A methionine on an exposed helix face of FlgN, a bacterial flagellar chaperone, sat at the heart of the site, with aliphatic side chains beside it and charged ones around it. The binder was a nanobody. All structures and binding effects described here were computed, and none was measured.

Target sequence: MRKSAWEKTQEEILKERAEVLGRAGEALAAALSELDRIDRLIVESMRTAGESPGREALAEINGEIRRYNRAREYAELRYYYLIVTREAMGIRRHKAVEEVYRIPPKRKYL

Starting nanobody: QLQLQESGPGLVKPSETLSLTCTVSGGSIDLDLYAWGWIRQPPGKGLEWIGHIGEGESTNYNPSLENRVTISVDTSKNQFSLKLSSVTAADTAVYYCARLYVTFLGRADLLYRGQGTLVTVSS

Predicted structure:
């Protein structure tokens, strides 16, 4: 059975909405993956510096913590975009997003 | 220099509670950036994570031990402690206190440990 022009238009709209939601979710996941990457750099730097880091090692670790905190701010922005995108598509409850995509607290500097 | 020093009885009777204290010097216990915890090494075996205390004094314990473990912190004394109840010979080990980094995904990575203290469970 051949689809009407109306049906083809509705299918294109639904496909576009699904693609936009998918991109919003992927962007948040990528932002959270960046936090994990920076955590690994921080651990490596702390282990290299030992129990009493010198001034240069301390500055390096604090630079990495600063990058972590800025990446965290970006993840919060991407989280907001995901929520807005979901609401634009009629999804009003976001508890599943909150449970799956936890934004960690800021890390303190040394 | 940061130092972690374990203290407590080296001999504990079966069924009693093993109690250890870690005194931190050369730095403060910071629960926001670090977690603080205990690992042990039974004779002839590898290291075993016991648990840690971190942000908001939240605790995480090895599931195999969690019914018997309590970790607490006293920031005014710059100390944290381990209590392991109902001990048996299987709890004989070198016990280390440790400073840990808890990653975003929840893994506790060892940064620094003390020299360790042998605790023997024996009649």
């Amino acid at each position: 059975m051949r689809k009407s022009a109306w049906e083809k238009t509705q299918e294109e709209i639904l496909k576009e909405r699904a693609e936009v939601l998918g991109r919003a979710g992927e962007a948040l996941a990528a932002a959270l993956s960046e936090l994990d990457r920076i955590d690994r750099l921080i651990v490596e730097s702390m282990r290299t510096a030992g129990e009493s880091p010198g001034r240069e090692a301390l500055a390096e670790i604090n630079g990495e913590i600063r990058r972590y905190n800025r990446a965290r701010e970006y993840a919060e922005l991407r989280y907001y975009y995901l929520i807005v995108t979901r609401e634009a598509m009629g999804i009003r409850r976001h508890k599943a997003v909150e449970e799956v995509y936890r934004i960690p607290p800021k890390r303190k500097y040394l | 220099q940061l130092q972690l020093q374990e203290s407590g009885p080296g001999l504990v009777k079966p069924s009693e509670t093993l109690s250890l204290t870690c005194t931190v010097s050369g730095g403060s216990i910071d629960l926001d950036l670090y977690a603080w915890g205990w690992i042990r090494q039974p004779p002839g075996k590898g290291l075993e994570w016991i648990g840690h205390i971190g942000e908001g004094e939240s605790t995480n314990y090895n599931p195999s031990l969690e019914n018997r473990v309590t970790i607490s912190v006293d920031t005014s004394k710059n100390q944290f402690s381990l209590k392991l109840s109902s001990v048996t010979a299987a709890d004989t080990a070198v016990y280390y206190c440790a400073r840990l980094y808890v990653t975003f995904l929840g893994r506790a990575d060892l940064l620094y440990r003390g020299q360790g203290t042998l605790v023997t469970v024996s009649s």

Numbering is sequential along each chain and follows no antibody scheme. That methionine, target M46, initially touched binder L33 and Y34 in CDR1 and Y101 and L111 in CDR3. Each candidate was compared with the reference, the best design so far, beginning with this nanobody.

Candidate 1 was L105K+D109E, in CDR3, where L105 had rested against target D36 and D109 against target V43. The pair was predicted to improve binding. Both contacts persisted, E109 formed a salt bridge with target R47, and binder F104 reached target D36, while binder Q1 lost a hydrogen bond to target S52. Glutamate's extra reach may explain the gain, though lysine also suits an acidic neighbor. This became the reference.

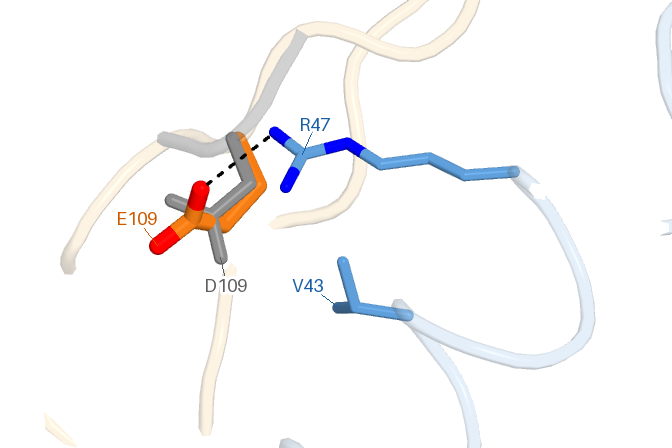
D109E beside target V43 and R47, with the old side chain gray, the new one orange and target residues blue. The close-ups each come from a single predicted structure, whose polar contacts are dashed; the text follows the consensus of the predictions, so the two can differ.

Candidate 2 was D32W+Y101E. In CDR1, D32 had formed a salt bridge with target K108. Y101 had hydrogen-bonded to target D39 and R107 and lain against I42, V43 and M46. The calculation strongly disfavored the pair, and no reliable pose emerged. Replacing an aromatic ring with a carboxylate near target D39 was plausibly costly, although the salt bridge was removed too.

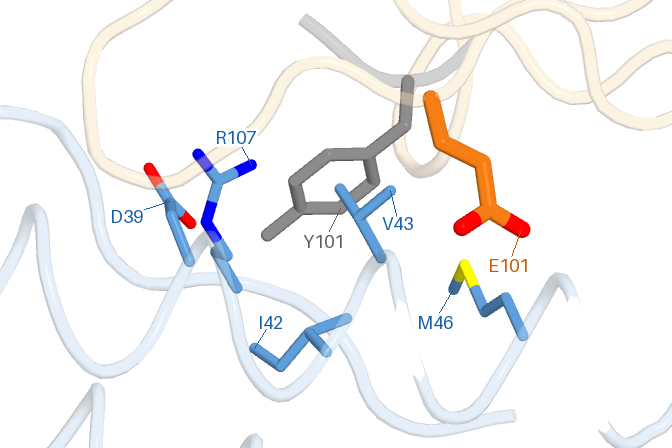
Y101E superimposed on the reference pose, with target D39, I42, V43, M46 and R107.

Candidate 3, D32E+V102D, lengthened the partner of target K108 and changed a CDR3 valine whose backbone hydrogen-bonded to target R107. The predicted loss was large. Both interactions survived, but binder Y34 left target L110, and binder F104 traded target L32 and D36 for P105. The new charge at 102 may have shifted the loop.

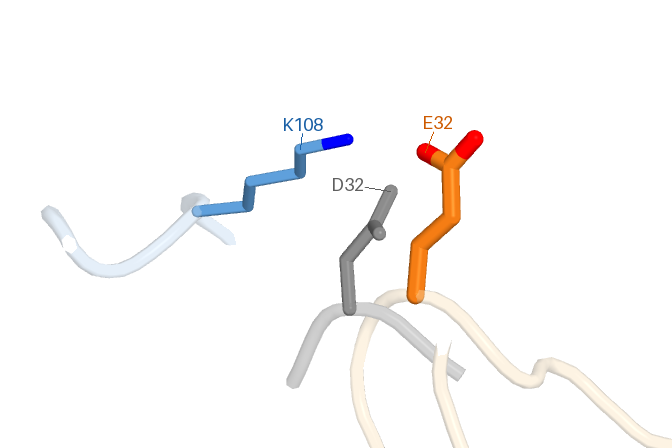
D32E beside target K108.

Candidate 4, D32G+L111I, removed the side chain paired with target K108 and reshaped a CDR3 leucine resting on target M46. It was favored by the calculation. G32 only grazed K108, while I111 stayed on M46. The D32 salt bridge was thus dispensable in the model, and either glycine's flexibility or isoleucine's shape could have helped. Both mutations were carried forward.

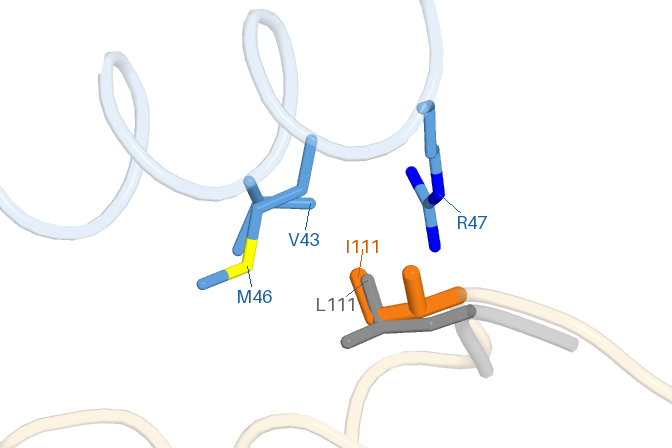
L111I with target V43, M46 and R47.

Candidate 5 was D30N+L33T, in CDR1. D30 had no consistent target contact, whereas L33 by then touched target M46, I65, R107 and L110. The result was a predicted gain. N30 remained unengaged, and T33 kept only the target L110 contact while adding a hydrogen bond to the backbone of target K108. That bond may have outweighed the lost packing, although removing a charge at 30 could also have mattered. This became the reference.

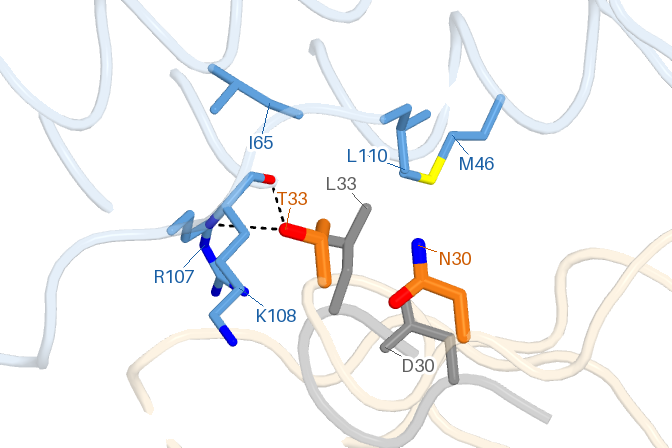
L33T and D30N with target M46, I65, R107, K108 and L110.

Candidate 6 was E55Q+I111W. In the reference, E55 of CDR2 formed a salt bridge with target K108, and I111 lay on target V43 and M46. The mutations were predicted to impair binding severely. Q55 moved to target P105 and the K106 backbone, and W111 found no lasting contact. Despite some new contacts elsewhere, binder L2 and R99 let go of the target's E51–S52 loop. Tryptophan was perhaps too bulky, and the lost charge pair may have added to the cost.

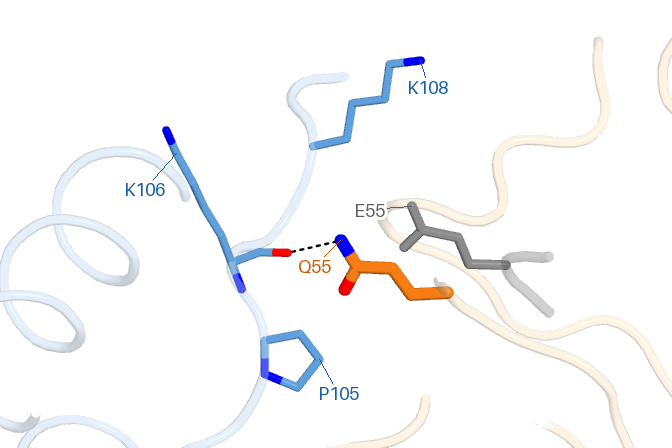
E55Q with target P105, K106 and K108.

Candidate 7 was G32A+L110H. G32 had only brushed target K108, and binder L110, in CDR3, had hydrogen-bonded through its backbone to target R47. The calculation heavily disfavored the change. A32 settled against K108 and H110 kept the backbone bond, but binder E55 lost its packing on K108 and binder R99 its bond to target E51. These modest shifts did not readily explain so large an effect.

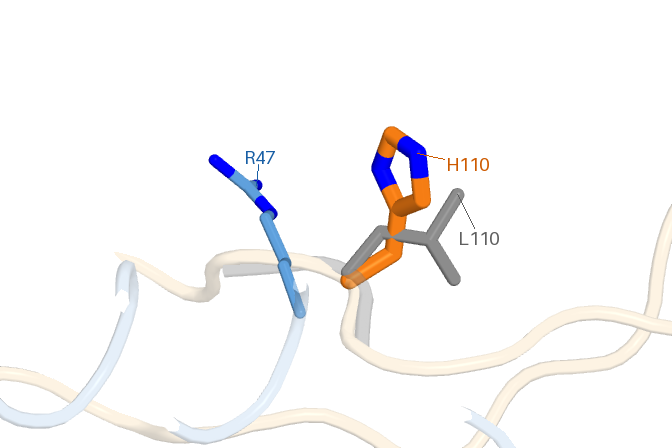
Binder mutation L110H beside target R47.

Candidate 8, V102T+E109A, altered the valine bonded through its backbone to target R107 and the glutamate touching target V43 and R47. A large predicted loss followed, with no dependable placement of the nanobody. Removal of the R47 salt bridge was a likely contributor, inseparable here from the added polarity at 102.

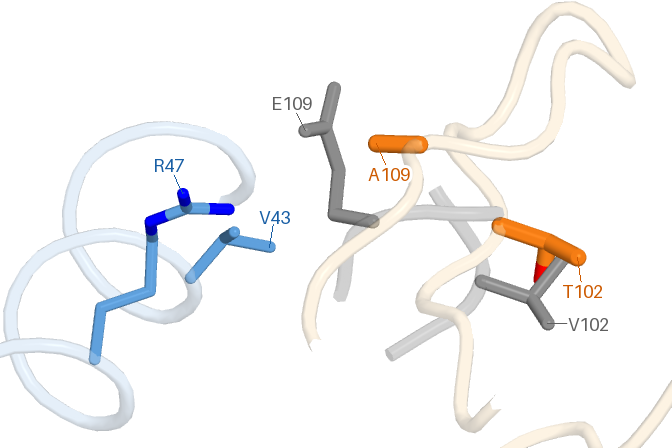
E109A and V102T with target V43 and R47.

Candidate 9 was R99N+I111M. R99, in CDR3, had hydrogen-bonded to the backbone of target E51, and I111 had covered target V43 and M46. Binding was predicted to be much impaired. M111 touched target M46 and R47, but N99 held no stable contact, binder L2 detached from target E51 and S52, and binder E55 lost packing on target K108. Asparagine was probably too short to replace arginine, though L2 had also detached in candidate 6, which likewise changed position 111.

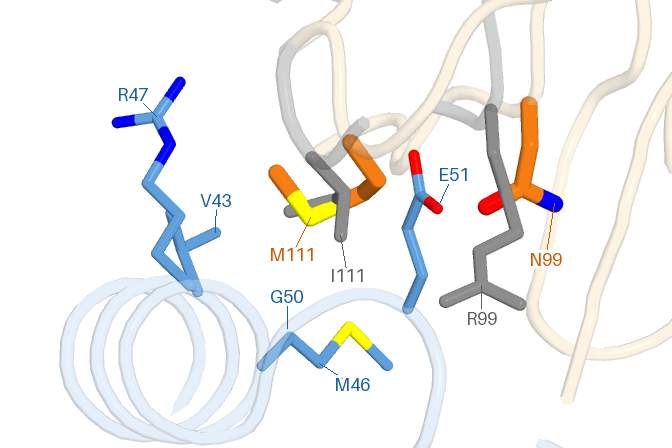
I111M and R99N with target V43, M46, R47, G50 and E51.

Candidate 10, T103Y+I111W, enlarged two CDR3 residues, one lying against target D39 and the other against target V43 and M46. It was strongly disfavored by the calculation and gave no trustworthy pose. Crowding against the helix seemed plausible and would fit both candidates containing W111.

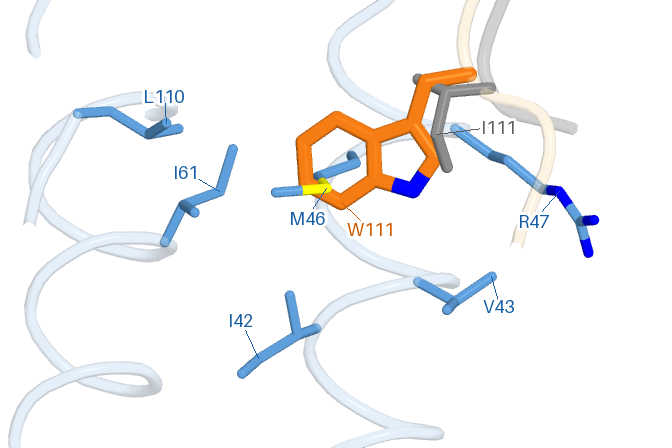
I111W superimposed on the reference pose, near target I42, V43, M46 and R47.

Candidate 11 was V102L+E109G, at the positions bonded to target R107 and R47, respectively. The predicted loss was large, and the complex could not be modelled with confidence. As with alanine, glycine at 109 could form no salt bridge, which suggested a shared cause, although position 102 changed both times.

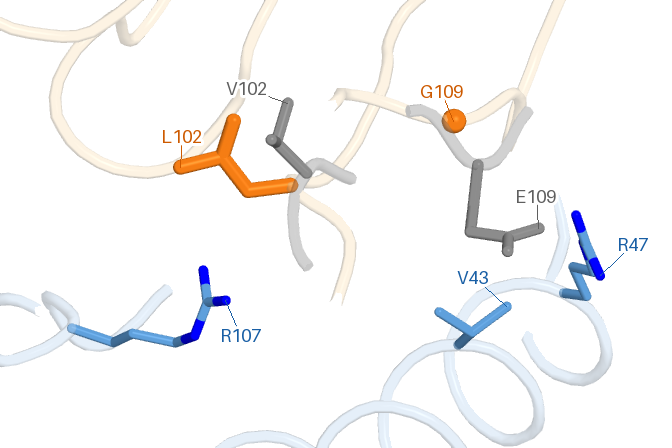
E109G and V102L overlaid on the reference pose, with target V43, R47 and R107.

Candidate 12, G32S+Y101R, changed the glycine near target K108 and the tyrosine spanning target D39, I42, V43, M46 and R107. It was predicted to impair binding greatly, and its pose was uncertain. Arginine might in principle pair with D39, but probably could not reproduce the ring's fit on the hydrophobic patch.

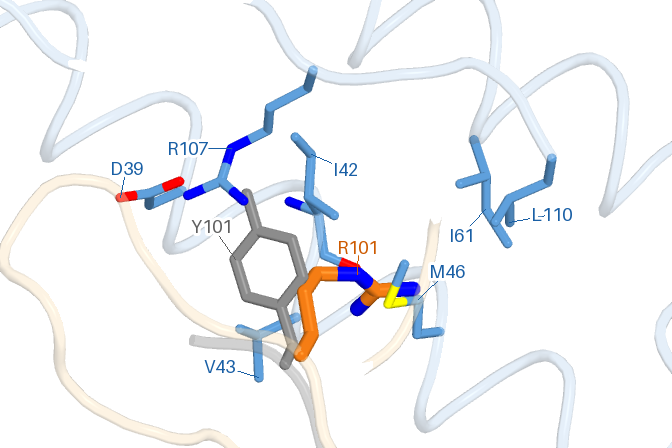
Y101R overlaid on the reference pose, near target D39, I42, V43, M46 and R107.

Candidate 13, Y101R+I111L, replaced the same tyrosine and restored leucine at the position over target V43 and M46. The calculation disfavored it by a wide margin, without a reliable pose. Because leucine had been accommodated in earlier designs, R101 was the likelier cause.

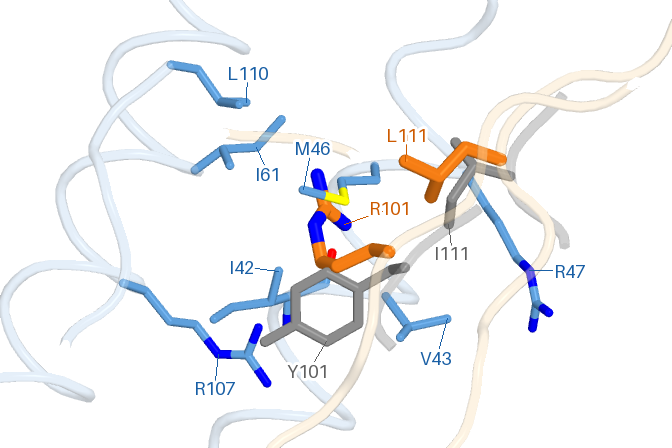
Y101R and I111L placed on the reference pose, near target I42, V43, M46, R47 and R107.

Candidate 14 was F104E+L110Q. F104, in CDR3, had nestled among target L32, L35, D36 and P104, with its backbone bonded to target D39. The backbone of binder L110 had bonded to target R47. A large loss was predicted, and no convincing pose was found. Glutamate presumably suited neither the nonpolar patch nor the nearby aspartates.

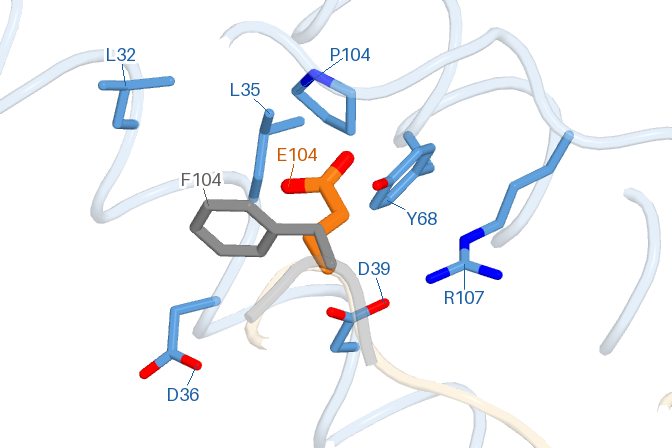
F104E placed on the reference pose, near target L32, L35, D36, D39 and P104.

Candidate 15 was K105P+Y112D, in CDR3. K105 by then only skimmed target D36, and Y112 leaned on target E51. The pair was predicted to weaken binding sharply, and the pose was unresolved. Proline may have distorted the loop beside binder F104, while aspartate may have been repelled by target E51.

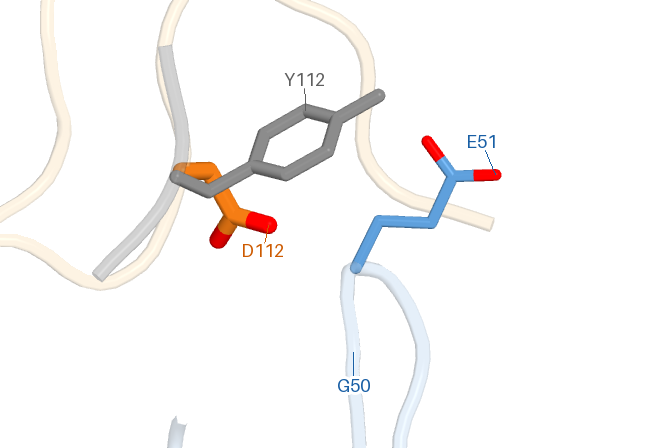
Y112D superimposed on the reference pose, with target G50 and E51.

Candidate 16, F104V+I111D, changed the ring lying on target L32 and L35 and the isoleucine on target V43 and M46. It was heavily disfavored by the calculation, which yielded no dependable structure. Valine probably left the first patch underfilled, while aspartate would have put a charge on the second.

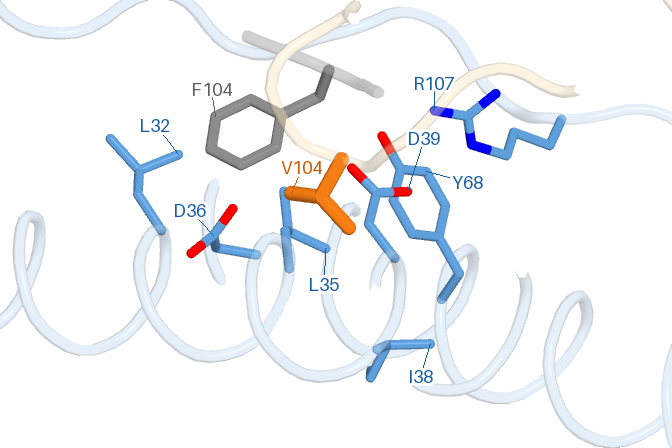
F104V overlaid on the reference pose, near target L32, L35, D36 and D39.

Candidate 5 was the best design overall. It carried D30N+D32G+L33T+L105K+D109E+L111I, had a confidently modelled interface, and was predicted to bind far better than the starting nanobody.

Final nanobody: QLQLQESGPGLVKPSETLSLTCTVSGGSINLGTYAWGWIRQPPGKGLEWIGHIGEGESTNYNPSLENRVTISVDTSKNQFSLKLSSVTAADTAVYYCARLYVTFKGRAELIYRGQGTLVTVSS

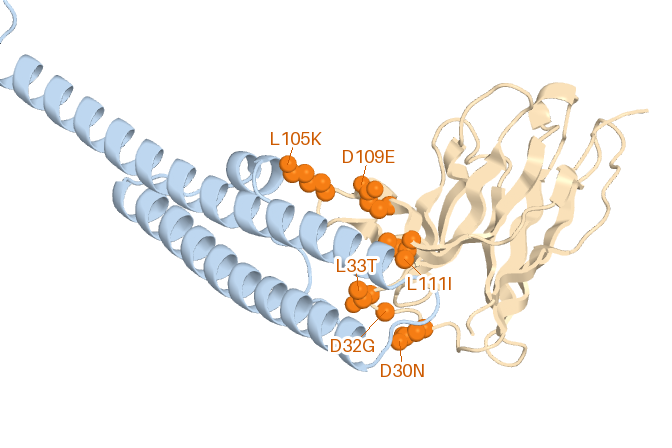
The final complex, with the target pale blue, the binder pale orange and side chains that differ from the start as orange spheres.

The predictions favored a binder whose CDR3 covered the target's nonpolar helix face, with polar contacts around the edge. Mutations always came in pairs, so each preference remained an inference. The core called for tyrosine at binder position 101 over target I42, V43 and M46, phenylalanine at 104 on target L32 and L35, and a compact aliphatic residue such as isoleucine at 111.

At the edge, the favored design paired binder E109 with target R47 and binder E55 with target K108, and held target E51 with binder L2, R99 and Y112. It kept binder V102 and L110, whose backbones bonded to the target's arginines, and used glycine at 32 and threonine at 33. The predictions disfavored candidates that put charge at 101, 102, 104 or 111, added bulk at 103 or 111, removed the charged side chains at 55, 99 or 109, or combined proline at 105 with aspartate at 112.